User: The target is a bacterial cupin domain protein: MKFNAIHVDTHGETHFGDEEFHERELAMGPPPNPVGRLSDFGAVTSMSVISFPAGTEAPAHNAPQPYICIILSGVGEVATSDGHSRRFQAGELLFCNDLTGKGHVTRAITDLTLAFVNRLCR

The starting antibody Fv, numbered sequentially along each chain: VH: QVQLVQSGAEVKKPGASVKVSCKAFGYDFTDADIHWVRQAPGQGLEWVGWILPYSGVTRYAQKFQGRVTMTRDTSISTAYMELSRLRSDDTAVYYCARAKFTYFQYFDSWGQGTMVTVSS VL: DIQMTQSPSSVSASVGDRVTIACQASQYININLNWYQQRPGKAPQLLIYAADNLESGVPSRFSGSGSGTDFTLTINSLQPEDFATYYCQQWRGYPWTFGGGTKLEIK

Predicted structure:
Amino acid sequence: MKFNAIHVDTHGETHFGDEEFHERELAMGPPPNPVGRLSDFGAVTSMSVISFPAGTEAPAHNAPQPYICIILSGVGEVATSDGHSRRFQAGELLFCNDLTGKGHVTRAITDLTLAFVNRLCR
Amino acid sequence: QVQLVQSGAEVKKPGASVKVSCKAFGYDFTDADIHWVRQAPGQGLEWVGWILPYSGVTRYAQKFQGRVTMTRDTSISTAYMELSRLRSDDTAVYYCARAKFTYFQYFDSWGQGTMVTVSS
Amino acid sequence: DIQMTQSPSSVSASVGDRVTIACQASQYININLNWYQQRPGKAPQLLIYAADNLESGVPSRFSGSGSGTDFTLTINSLQPEDFATYYCQQWRGYPWTFGGGTKLEIK
Repeated sequence: MKFNAIHVDTHGETHFGDEEFHERELAMGPPPNPVGRLSDFGAVTSMSVISFPAGTEAPAHNAPQPYICIILSGVGEVATSDGHSRRFQAGELLFCNDLTGKGHVTRAITDLTLAFVNRLCR
Repeated sequence: QVQLVQSGAEVKKPGASVKVSCKAFGYDFTDADIHWVRQAPGQGLEWVGWILPYSGVTRYAQKFQGRVTMTRDTSISTAYMELSRLRSDDTAVYYCARAKFTYFQYFDSWGQGTMVTVSS
Repeated sequence: DIQMTQSPSSVSASVGDRVTIACQASQYININLNWYQQRPGKAPQLLIYAADNLESGVPSRFSGSGSGTDFTLTINSLQPEDFATYYCQQWRGYPWTFGGGTKLEIK
């Protein structure tokens, strides 16, 4: 399963790309309980929820450690240093892996509520 | 091709209001910001503010706060700037300009300008 | 507010000349500076963004340099169409502000 991500290249430019995880089956109990397909992101160190009013901007910044941004409500916009930008809405995830380089910029297009999930760095 | 087409010149008396329109062509109007920039005769450029057409959220330069109102109508891809309590030093060409939200920000397209003359 | 000071306010030059225009910010703006050209009676047009990035379709005789507070626009081998007014503009902080302009006139 593939998820949206920000990566940094060897020249320090940031790009949109994918974070891919192996899927496996997970039964929710003995039959006839449903069977799901699990993508395991591994351990996390913390999770928080934050809200921003529409028009809030964050200047260029890096991910201080690998994290996942989950859009809970509203629309956010992210731009990478290679000149691309993308809007994200409720139900979308963004893996932020640009620990070095030029970073990315963000803006709340509407009132925006996010979950930040810090991944255990390995 | 991106194009911004503005309403025609206006002559106003001090204390009146003016509303300038900016119609967008050649792109999804909700995908970029509309900024307003003015230029007094023989002078430089001055940023007035912006509107984000997707949500209607605005930001104004502090000197215009309370006198300027920016709105839009997404059904006709049109942005508006209204300036109230006009005075002679509001005489200027008013431009609308487009800026996409990108890592580097700049005005990539401009309207032709609207002359607003305030004379007593 | 971040004030932008351009110098000189005007320049007289001939076709083929090299011209340098300076722009100074009242505080640190990193590379958050653009250059615009405005021909008489026309709207401004983008030349250079983020200090030194040439906009698509702009001739290579235009170049920008600088960071922090001091920035330069250079025009090598002036052409007749280059006689216009040039503005720097910062986008580091609101309100966004422009330099006072530099008028480039034919000698």

All structures and binding changes here are computational predictions, not observations. Gain, loss or no change from light-chain Tyr94Gly?

Reply: Essentially no predicted change. The tyrosine, in CDR-L3, rests against target Glu57 and hydrogen-bonds to it, while glycine makes no lasting contact, so that interaction seems dispensable. The starting design remains the template, the best design so far and the base for new edits.

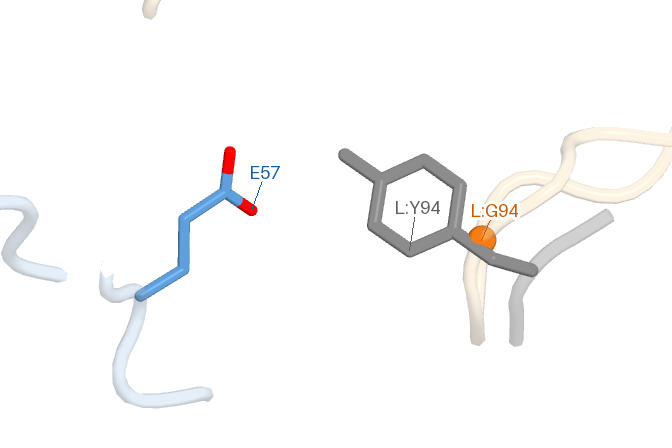
Light-chain Tyr94Gly beside target Glu57, with the old side chain gray, the new one orange and the target blue. In every panel, a dashed line is a polar contact in that particular model; some don't hold up in repeat predictions, and the text doesn't count them.

User: Would heavy-chain Phe101Val make this antibody worse at binding or better?

Reply: Far worse, by prediction. This CDR-H3 phenylalanine lies against target strand residues Glu77, Ala79, Val105, Thr106 and Arg107, and its backbone hydrogen-bonds to target Ser85. With valine, no reliable binding pose emerges. A short, branched side chain probably cannot cover the surface the ring spans. The template stays.

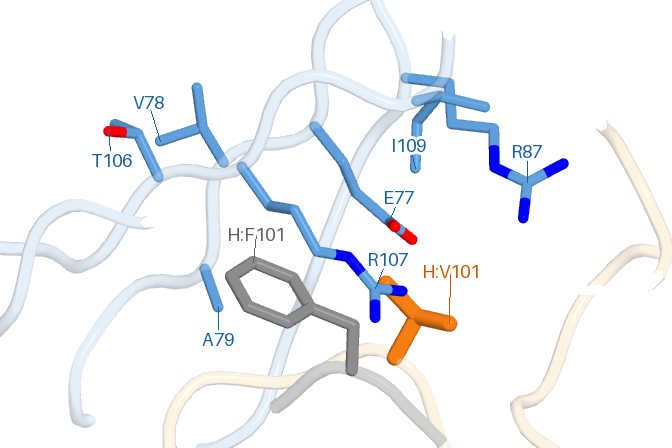
Heavy-chain Phe101Val overlaid on the template's pose, near target Glu77, Ala79 and Arg107.

User: Does heavy-chain Tyr103Arg improve recognition of the target?

Reply: No, predicted recognition worsens sharply. The tyrosine, also in CDR-H3, nestles among target Ala60, Thr80, Ser81, Lys102, His104 and Val105, and hydrogen-bonds to the backbone of that lysine. The arginine design cannot be placed with confidence and is dropped. A flexible, positive side chain is presumably a poor substitute for a flat ring here.

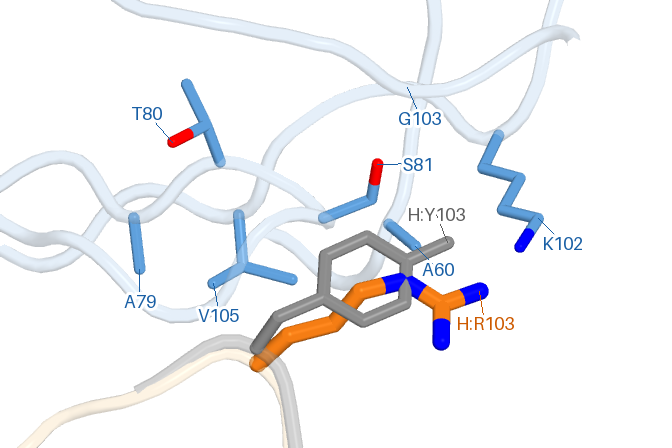
Heavy-chain Tyr103Arg with target Ala60, Ser81, Lys102 and Val105.

User: Would heavy-chain Tyr103Phe be a step backward?

Reply: Yes, modelled binding worsens greatly. Phenylalanine touches the same target residues, but without the hydroxyl it loses the hydrogen bond to the target's Lys102 backbone, and the pose shifts. This suggests that packing alone is insufficient and that the bond helps hold the loop in place. The template keeps tyrosine.

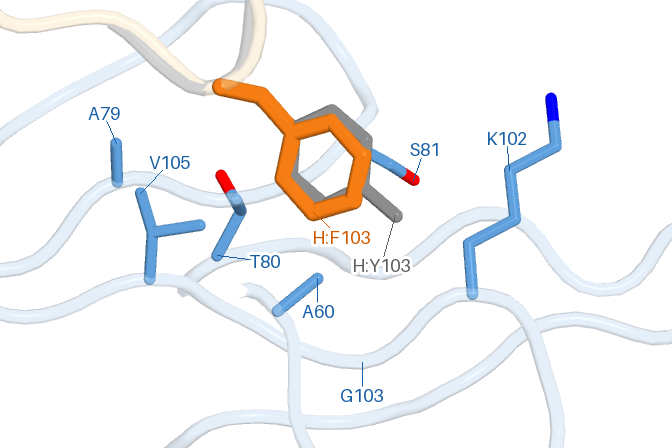
Heavy-chain Tyr103Phe among target Thr80, Ser81, Lys102 and Val105.

User: What's heavy-chain Arg59Thr + Phe101Met likely to do to binding?

Reply: It is predicted to diminish it severely. In the template, heavy-chain Arg59 in CDR-H2 only grazes target Gly55, whereas heavy-chain Phe101 covers a broad patch. The edited antibody has no dependable pose and is set aside. Losing the ring is a plausible cause, given the valine result, but the two edits' effects cannot be separated.

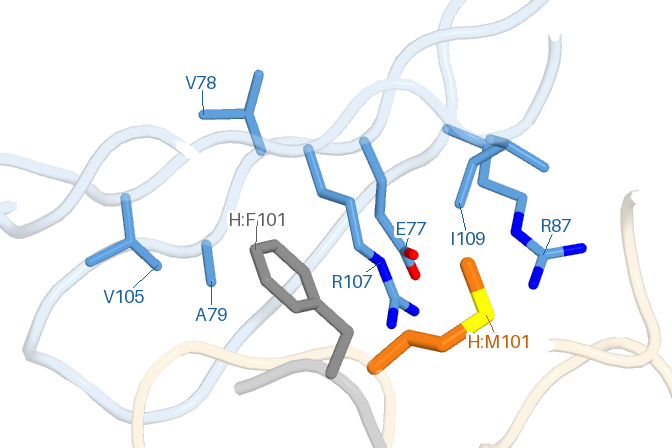
Heavy-chain Phe101Met superimposed on the template's pose, near target Glu77, Val105 and Arg107.

User: Gain, loss or no change from heavy-chain Asp31Leu + Phe101Leu?

Reply: A large predicted loss, so the template stands. The first edit removes the CDR-H1 charge that forms a salt bridge with target Arg87, and the second replaces the aromatic ring with a smaller aliphatic group. No trustworthy pose results, and either edit or both could be responsible.

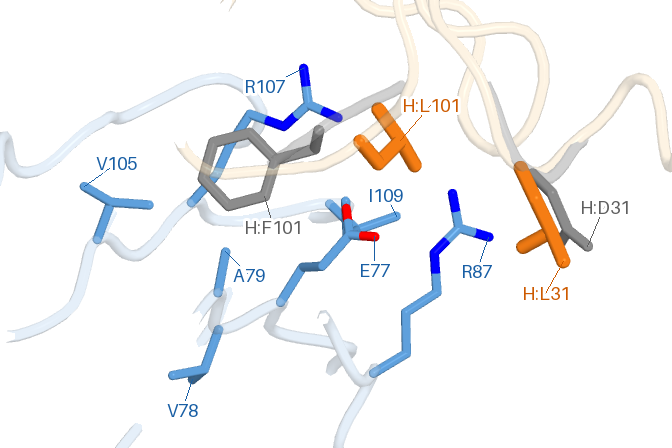
Heavy-chain Asp31Leu + Phe101Leu laid onto the template's pose, with target Glu77, Arg87 and Arg107.

User: Would heavy-chain Tyr106Arg make binding worse or better?

Reply: Better, in the prediction, and this design becomes the template. Neither residue at this CDR-H3 position holds a steady contact with the target. Elsewhere, heavy-chain Leu52 in CDR-H2 gains packing against target Arg107. The benefit may therefore be indirect, perhaps through the way the loops settle.

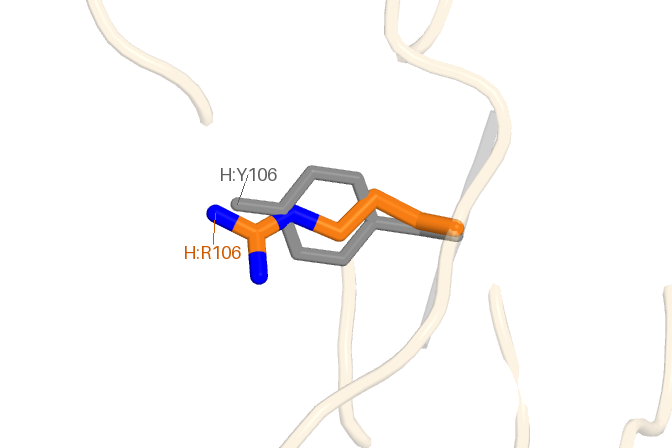
Heavy-chain Tyr106Arg, with no target residue near enough to draw.

User: Does heavy-chain Arg59Tyr confer improved recognition?

Reply: No, computed recognition worsens, and the template retains arginine. It brushes target Gly55, while tyrosine makes no persistent contact. So faint a contact hardly explains the loss, though arginine's reach or charge may matter.

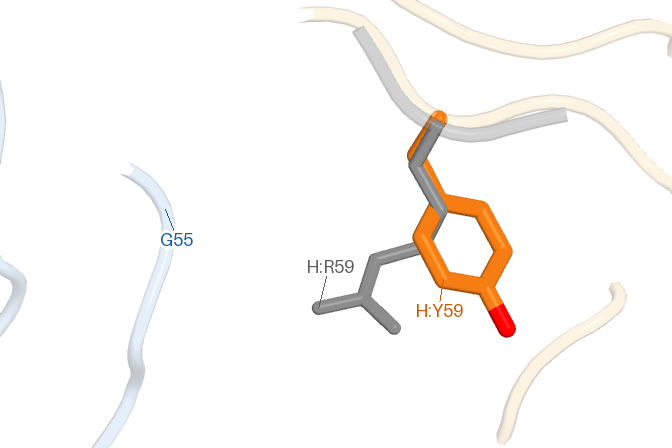
Heavy-chain Arg59Tyr near target Gly55.

User: Would heavy-chain Val57Ser be a step backward?

Reply: No, the prediction is more like standing still. The CDR-H2 valine sits against target Ala54 and Gly55, which serine only skims. Heavy-chain Leu52 also loses its packing with target Arg107 and Ile109. These contacts apparently contribute little, which casts doubt on the Arg107 contact as the reason for the earlier gain. The template is unchanged.

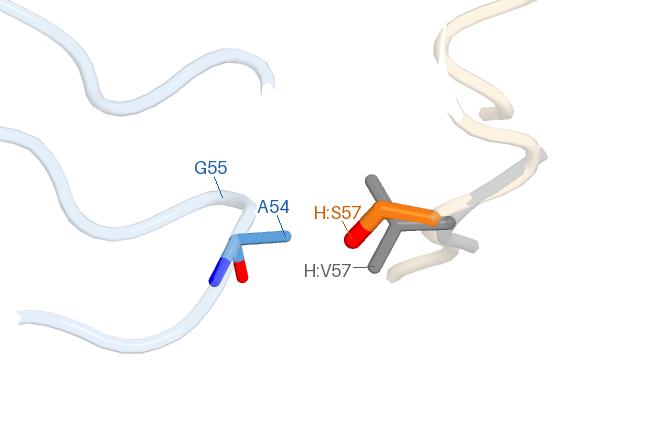
Heavy-chain Val57Ser beside target Ala54 and Gly55.

User: What's heavy-chain Ser55Trp + Phe101Gly likely to do?

Reply: Diminish predicted binding drastically. The CDR-H2 serine fits against target Ile109 and Thr110 and hydrogen-bonds to the isoleucine's backbone. Tryptophan may be too bulky there, while glycine strips away the ring that covers the target's strands. No convincing pose remains, and neither edit can be blamed alone. Neither is kept.

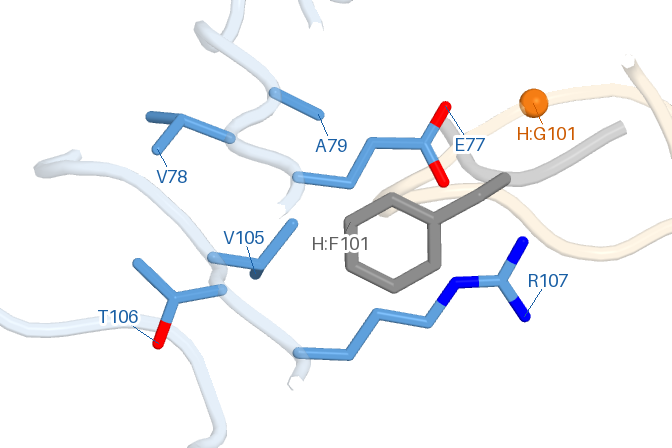
Heavy-chain Phe101Gly overlaid on the template's pose, with target Glu77, Ala79, Val105 and Arg107.

User: Gain, loss or no change from light-chain Tyr94His?

Reply: No appreciable change in modelled binding, so the template stays. Histidine scarcely reaches target Glu57, giving up tyrosine's hydrogen bond and packing, and heavy-chain Leu52 loses its contact with target Arg107. As with glycine, this light-chain position appears tolerant.

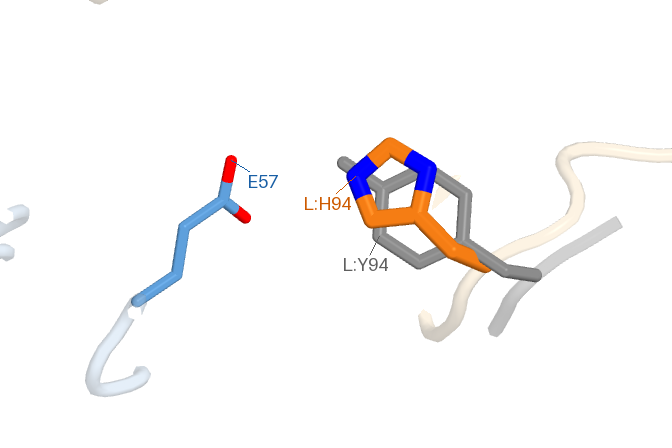
Light-chain Tyr94His next to target Glu57.

User: Would heavy-chain Phe104Tyr make this a worse binder or a better one?

Reply: A better one, as computed, and it becomes the template. The CDR-H3 phenylalanine has no stable target contact, whereas tyrosine lightly touches target Ser81 and Lys102. The added hydroxyl may suit these polar loop residues, although no specific hydrogen bond appears.

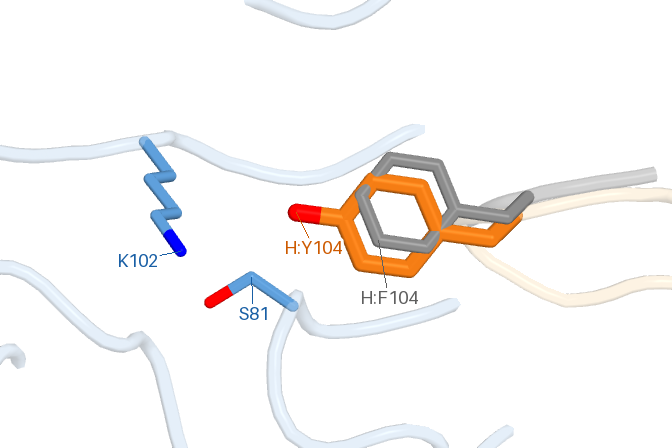
Heavy-chain Phe104Tyr with target Ser81 and Lys102.

User: Does light-chain Arg92Lys improve recognition?

Reply: No, predicted recognition is about the same. The swap preserves the positive charge in CDR-L3, and neither side chain engages the target consistently. The template keeps arginine.

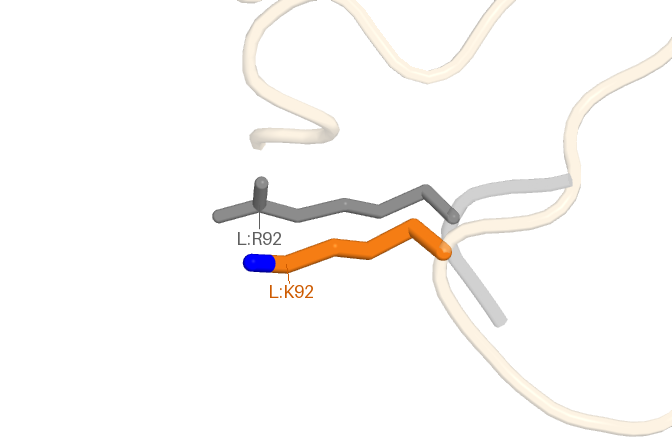
Light-chain Arg92Lys, with no target residue close enough to show.

User: Would heavy-chain Leu52Ile + Gln105Arg be a step backward?

Reply: No, a predicted step forward, and both edits enter the template. Isoleucine retains leucine's packing against target Arg107 but not Ile109. In CDR-H3, the glutamine has no lasting target contact, while arginine forms a salt bridge with target Glu57, despite lying near the like-charged target Arg107. The new attraction may outweigh that repulsion, but neither edit is tested alone.

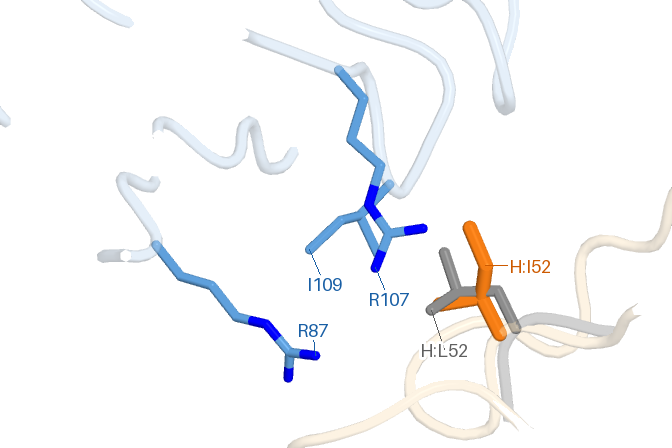
Heavy-chain Leu52Ile near target Arg87, Arg107 and Ile109.

User: What's heavy-chain Tyr103His likely to do to binding?

Reply: It is expected to diminish it, so tyrosine stays. Histidine keeps the packing partners and the hydrogen bond to the target's Lys102 backbone, and adds a contact with target His104. The contacts thus do not explain the loss, though the smaller ring may fill the site less well. The penalty is milder than for phenylalanine or arginine in the earlier template, consistent with a site that favors both a ring and a hydrogen bond.

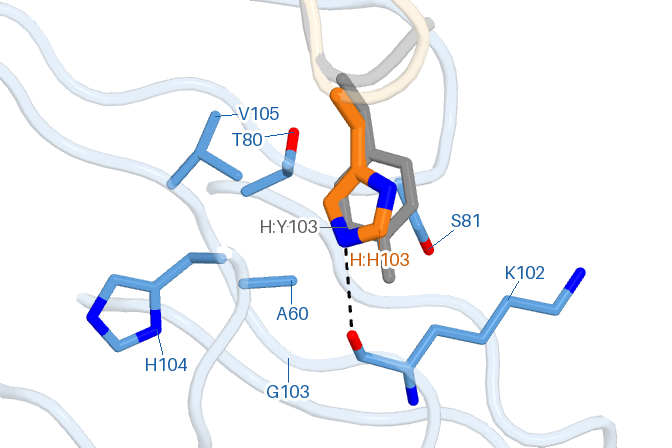
Heavy-chain Tyr103His among target Ala60, Ser81, Lys102 and His104.

User: Gain, loss or no change from heavy-chain Phe107Leu?

Reply: No real change is predicted. Neither side chain at this CDR-H3 position makes a sustained target contact, and the smaller hydrophobic residue seems adequate. The template stays as it is.

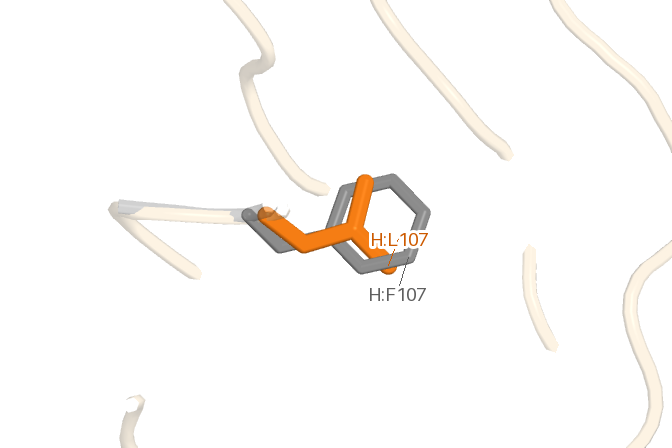
Heavy-chain Phe107Leu, with no target residue within drawing range.

User: Which design comes out best overall?

Reply: The one carrying heavy-chain Leu52Ile + Phe104Tyr + Gln105Arg + Tyr106Arg, with the light chain unchanged. It is predicted to bind far better than the starting design, with a confidently modelled interface.

Its sequence: VH: QVQLVQSGAEVKKPGASVKVSCKAFGYDFTDADIHWVRQAPGQGLEWVGWIIPYSGVTRYAQKFQGRVTMTRDTSISTAYMELSRLRSDDTAVYYCARAKFTYYRRFDSWGQGTMVTVSS VL: DIQMTQSPSSVSASVGDRVTIACQASQYININLNWYQQRPGKAPQLLIYAADNLESGVPSRFSGSGSGTDFTLTINSLQPEDFATYYCQQWRGYPWTFGGGTKLEIK

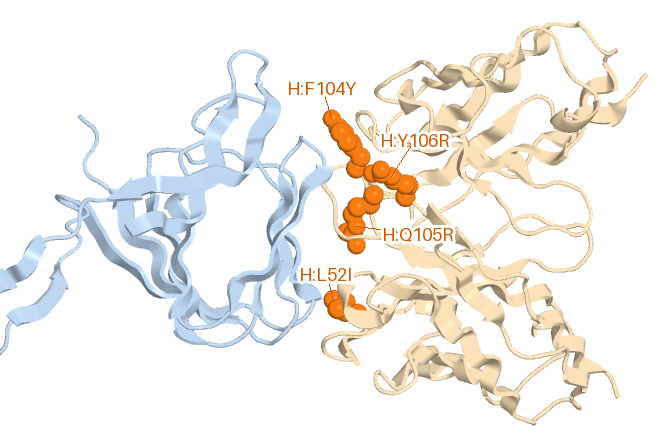
The whole final complex, with the target pale blue, the antibody pale orange and the side chains that differ from the start as orange spheres.

User: What does this target want from a binder?

Reply: The predictions favor two aromatic anchors in CDR-H3. Heavy-chain Phe101 spreads across the target strands around Glu77, Ala79 and Val105, and heavy-chain Tyr103 combines ring packing with a hydrogen bond to the target's Lys102 backbone.

Around them, the best design pairs opposite charges: heavy-chain Asp33 with target Arg107, and heavy-chain Arg105 with target Glu57. Heavy-chain Thr30, Ser55 and Arg59 hydrogen-bond to target Arg87, Ile109 and Gly55 respectively, while heavy-chain Ile52 and Tyr54 add packing, though most of these positions are not tested individually. The predictions also favor heavy-chain Tyr104 and Arg106, despite little or no direct contact. Light-chain positions 92 and 94 and heavy-chain positions 57 and 107 tolerate the replacements tried.

The edits to avoid, by these predictions, are all in the heavy chain: exchanging Arg59 for tyrosine, replacing Phe101 with a nonaromatic residue, and giving up either the ring or the hydroxyl of Tyr103.